# Mutating a minibinder against a lipoprotein

The starting design was a helical minibinder of 93 residues, modelled with its first helix lying across its target, a lipoprotein. All structures and changes in binding described here were computed, and none was measured.

Target sequence, possibly one domain of the protein: MNNALITHEQRALLLSNGCASLRDPDFDPVPVVKLFTPDASATWLLGAIDPDDHDRAYGLCDLGLGLPELGYLSLEELVGLRGRIGLPVERDLYFRADRRLSAYARDARLAGRVMV

Starting binder: SKEEKKKELMLSFAKIFILMLRAKASSGEERKFYEKKIKAQKKVLAELIEEMSVEDAKEVYEEVEDKLVEVSFKKAEEFMKEAKELIEKKEKE

On helix 1, binder M10, L11, A14, K15, F17 and I18 gathered around the target's loop leucines L65 and L67. Farther along, binder R22 paired with target E69, and binder A25 rested on target Y72 and L73. Target R56 was held by the binder's A25 backbone, S26 and E30. Binder K67 on helix 3 reached target L65, and binder F73 in the following loop touched target L81.

Each mutant was compared with its parent, the best design up to that point. Mutations always refer to the binder.

## V71E and S72Y

Together, V71E and S72Y weakened the modelled interaction. These loop positions had only grazed the target. Afterwards, binder E71 lay against target L81 and R82, with a backbone hydrogen bond to the latter, while binder Y72 met target E77 and L81. The added contacts did not explain the loss, and the parent was kept.

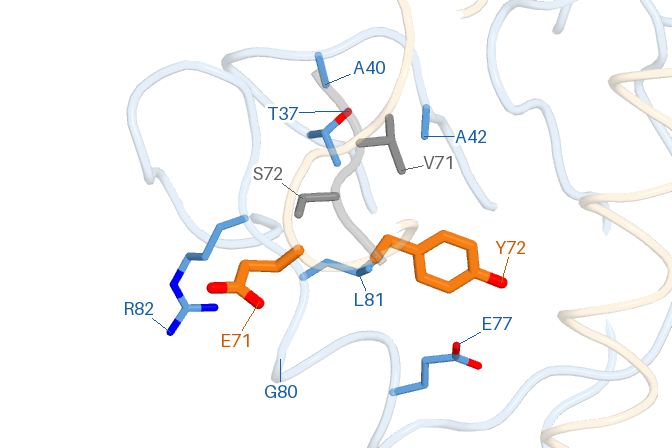
V71E and S72Y near target E77, L81 and R82, with old side chains gray, new ones orange and target residues blue. Only one of the repeated predictions is pictured each time, with dashes for its possible hydrogen bonds; only those that persist from model to model count as bonds in the text.

## L11F, K24N, A25N and K67N

The mutant carrying L11F, K24N, A25N and K67N was expected to be a much weaker binder. The original residues had touched target L67, E77, Y72 and L65, respectively. The mutant could not be placed reliably, so no single mutation could be blamed, and all were dropped.

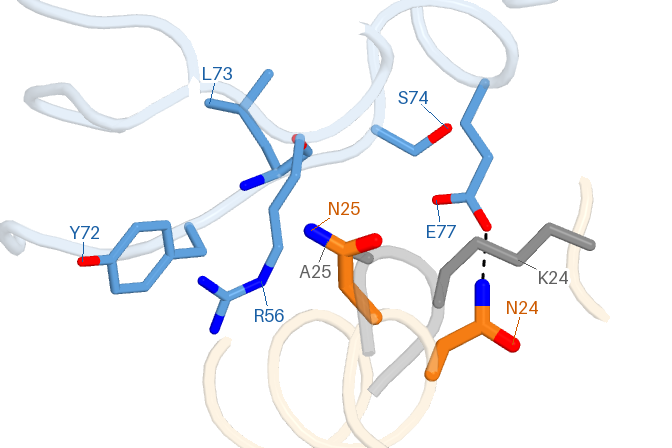
A25N and K24N beside target R56, Y72, L73 and E77.

## A14E

A14E was predicted to destabilize the complex greatly. The helix 1 alanine had nestled against target L65 and L67. No dependable pose emerged for glutamate, but a larger, charged group would plausibly fit poorly among leucines. Alanine stayed.

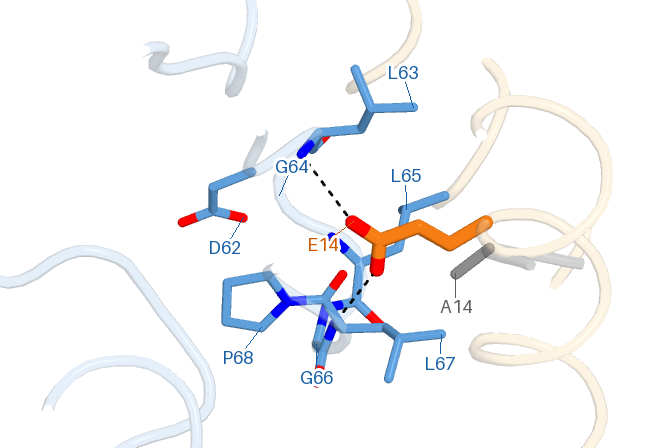
A14E with the target loop from D62 to P68.

## K15M, I18F, A25N and V69D

A large predicted loss followed K15M, I18F, A25N and V69D. In the parent, binder K15 and I18 shared target L67, binder A25 sat on target Y72 and L73, and binder V69 skimmed target G83. With the mutant's placement uncertain, the cause remained open, and the set was discarded.

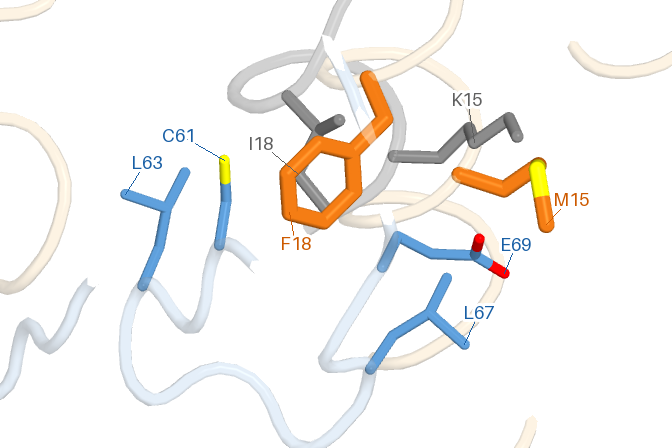
I18F and K15M near target C61, L63, L67 and E69.

## A14V and E30W

With A14V and E30W, the modelled interaction became much weaker. Valine added a branch where alanine had met target L65 and L67, and tryptophan removed the helix 2 charge that paired with target R56. Either could have mattered, but there was no trustworthy structure to consult. Neither was kept.

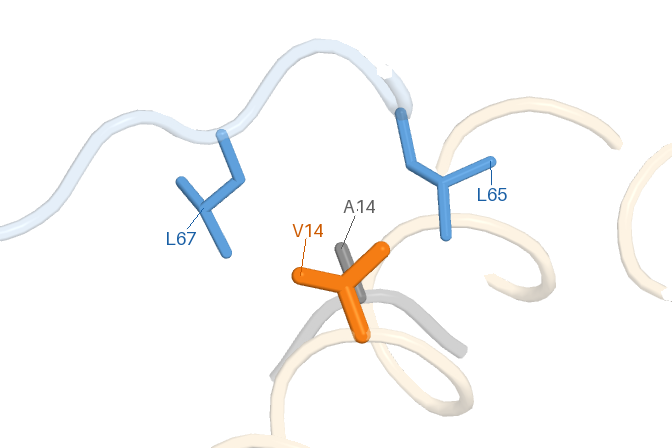
A14V next to target L65 and L67.

## A25Q and S26Q

The pair A25Q and S26Q gave a large predicted loss and was set aside. At the end of helix 1, both original residues had hydrogen-bonded to target R56, the alanine through its backbone. Longer side chains may have prevented this close approach, although their contacts could not be established.

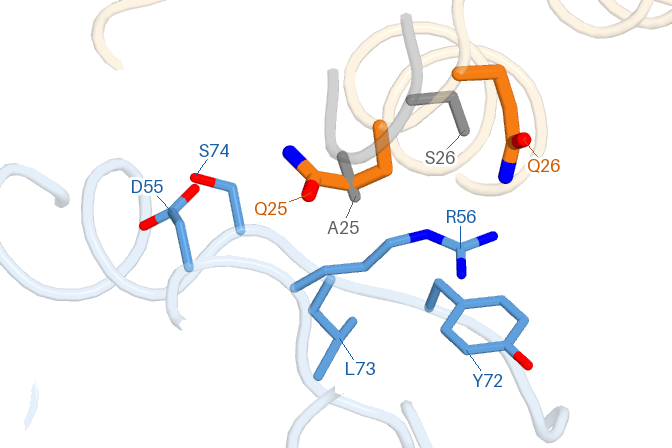
A25Q and S26Q near target R56, Y72, L73 and S74.

## A25I

A25I alone was expected to make a weaker binder. Its pose was uncertain, but the result isolated position 25. Since isoleucine is nonpolar like alanine, its bulk against target Y72 and L73 was the likelier problem. The starting design remained the parent.

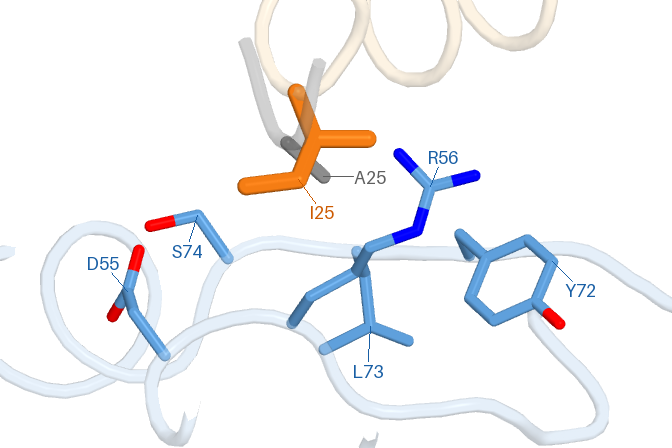
A25I beside target R56, Y72, L73 and S74.

## E70F and V71I

E70F and V71I were predicted to stabilize the complex greatly. In the loop after helix 3, binder E70 had only brushed target R82, G83 and R84. Phenylalanine instead settled against target T37, A40, A42, W44, L63 and L81, while binder I71 reached target L63. Elsewhere, binder K24 gained a salt bridge to target E77, and binder F17 lost contact with target L65.

Covering a largely nonpolar patch with an aromatic ring was a plausible source of the gain, although the mutations were not tested separately. This mutant became the parent.

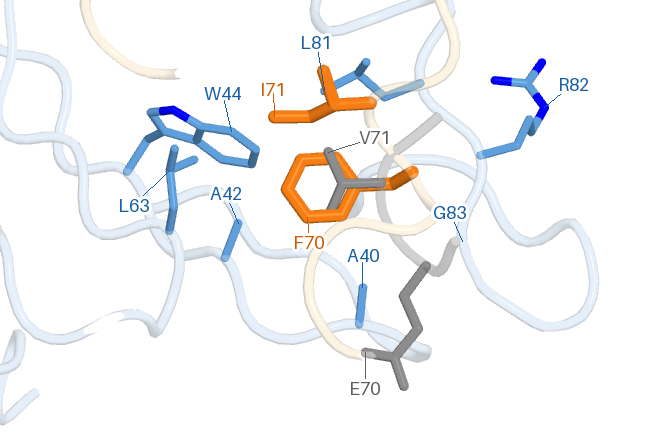
E70F and V71I near target A40, W44, L63 and L81, with the old binder laid onto the new pose.

## R22N

R22N strengthened the modelled interaction. The helix 1 arginine had formed a salt bridge with target E69 and a hydrogen bond to the backbone of target L70. Asparagine bonded to the backbone of target Y72 instead, and the bridge between binder K24 and target E77 also disappeared. A short amide may have suited the target strand better than a long, flexible, charged chain. R22N was carried forward.

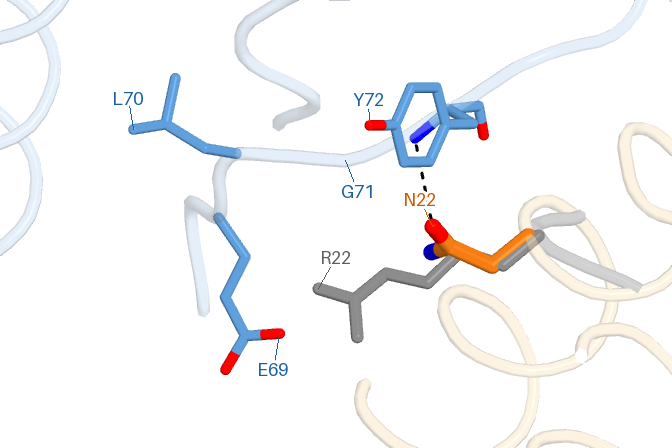
R22N alongside target E69, L70, G71 and Y72.

## L68T

L68T left predicted binding essentially unchanged. The loop leucine had pressed against target L63 and L65, whereas threonine scarcely reached target A40 and L65. New contacts from binder V64 to target L65 and from binder K67 to target S41 may have compensated. Leucine was retained.

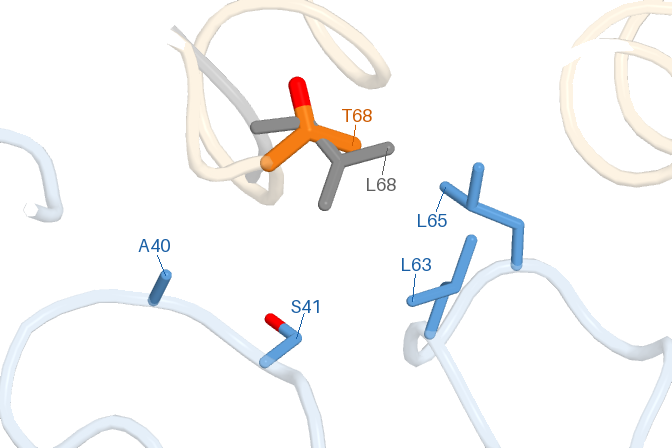
L68T near target A40, S41, L63 and L65.

## F73I

The F73I mutant was expected to bind about as well as its parent. Both side chains leaned on target E77, suggesting that this loop contact did not require a ring. The mutation was not adopted.

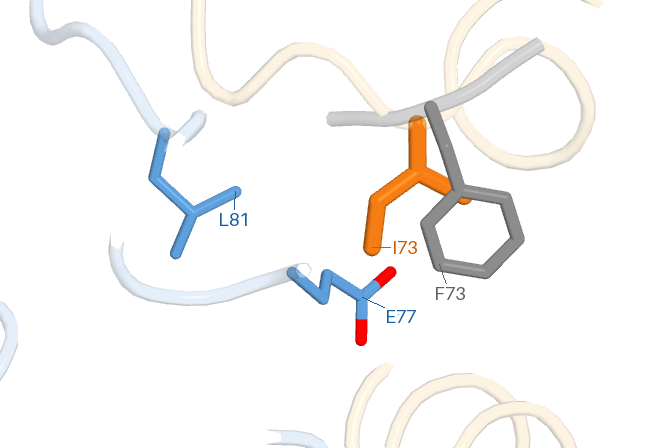
F73I with target E77 and L81.

## A25T

A25T produced a predicted loss. Threonine preserved the backbone hydrogen bond to target R56 and the contact with target S74, but left target Y72 and L73. Binder S26 also lost its bond to target R56. Even a modest branch seemed enough to unseat the helix end, and alanine stayed.

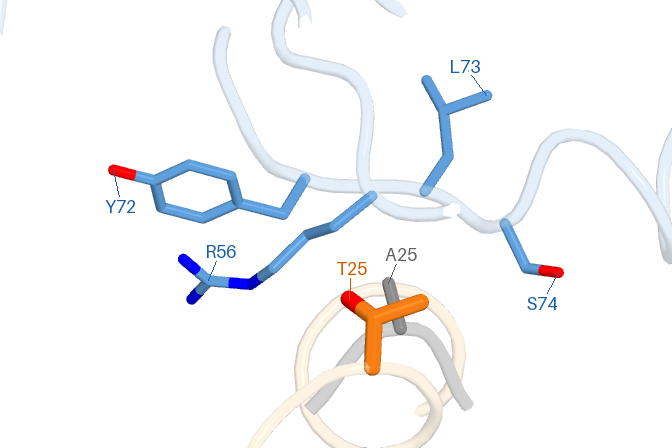
A25T among target R56, Y72, L73 and S74.

## L11F and L21F

Combining L11F and L21F made little difference to the modelled interaction. Binder F11 touched target G66 and L67, as leucine had. At position 21, also on helix 1, glancing contacts became firm packing against target W44, L63, L73, E77 and L81. Possibly offsetting this, binder K15 lost a salt bridge to target E69, and binder I18 left target L67. The parent was unchanged.

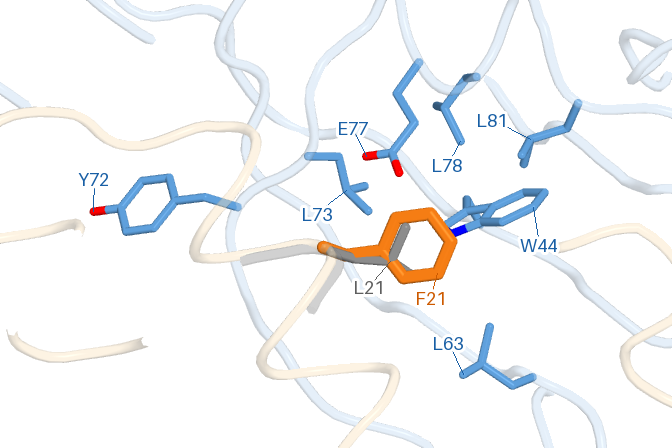
L21F near target W44, L63, L73, E77 and L81.

## A25M, S26K, K67F and F70L

A25M, S26K, K67F and F70L were together predicted to destabilize the complex severely. In the parent, binder A25 and S26 held target R56, binder K67 bonded to the backbone of target G64, and binder F70 now lay against target G83 and R84. The mutant had no reliable pose and was dropped. Crowding at position 25 would fit the earlier results, but the other mutations could also have contributed.

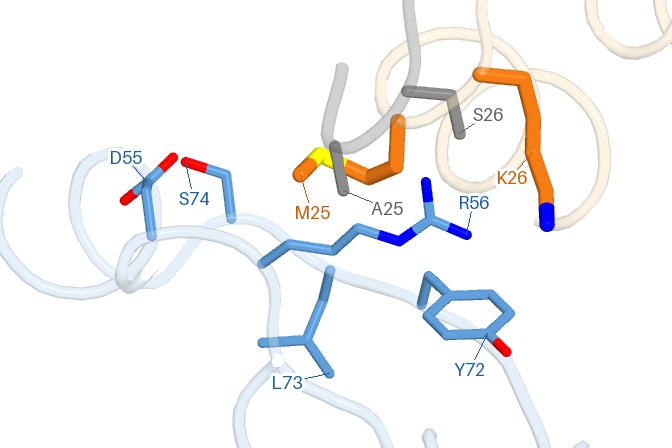
A25M and S26K beside target R56, Y72, L73 and S74.

## L11F, L21F, V69Y and I71T

The mutant with L11F, L21F, V69Y and I71T was expected to be a stronger binder. The phenylalanines repeated their earlier contacts. In the loop, binder V69 had lacked a steady partner, whereas tyrosine lay against target R84 and shared a backbone hydrogen bond with it. Binder T71 gave up isoleucine's packing on target L81 but kept the backbone bond to target R82.

Because L11F and L21F had been neutral on the same parent, the gain apparently required one or both loop mutations, perhaps acting with the rings. All four were carried forward.

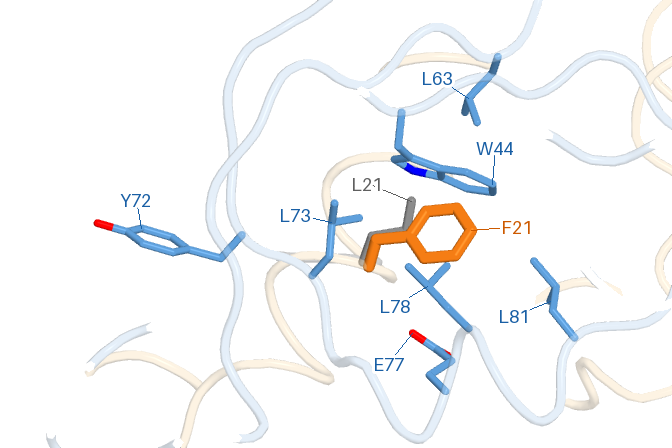
L21F with target W44, L63, Y72, L73, E77 and L81.

## T71Q

T71Q brought no clear predicted gain or loss. Glutamine kept the backbone bond to target R82 and added a hydrogen bond to the backbone of target R84. Binder E65 gained a salt bridge to that arginine, while binder S72 lost its bond to target G80. These changes may have balanced out, and threonine stayed.

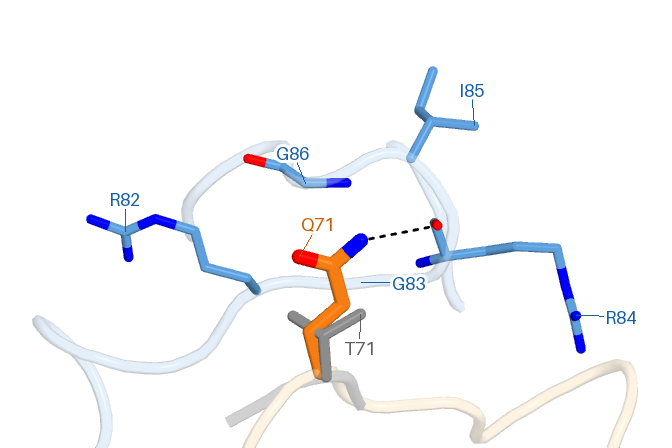
T71Q alongside target R82, G83 and R84.

## The final design and what the predictions favored

The best design carried L11F, L21F, R22N, V69Y, E70F and V71T. Its interface was modelled with confidence, and it was expected to bind much more strongly than the starting design.

Final binder: SKEEKKKELMFSFAKIFILMFNAKASSGEERKFYEKKIKAQKKVLAELIEEMSVEDAKEVYEEVEDKLYFTSFKKAEEFMKEAKELIEKKEKE

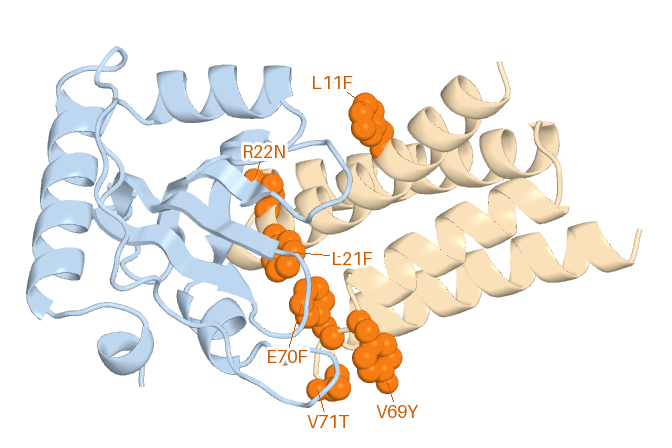
The final complex, with the target pale blue, the binder pale orange and side chains that differ from the start as orange spheres.

The predictions favored a helix that wrapped target L63, L65 and L67 in nonpolar side chains from binder positions 10, 11, 14, 17 and 18. Positions 11 and 21 accepted either a pair of leucines or a pair of phenylalanines. At binder position 22, an amide reaching the target backbone was preferred to a salt-bridging arginine.

In the binder loop, the favored combinations had aromatic residues at 69 and 70, against target R84 and the nonpolar surface around target A40 and L81. Binder position 71 bonded through its backbone and accepted threonine or glutamine, while 68 and 73 each tolerated a smaller residue.

Above all, the predictions argued against enlarging binder A14 or A25, since every mutant that did so fared worse. Binder S26 and E30, which held target R56, and binder K67 also seemed prudent to preserve, although they were changed only alongside other mutations.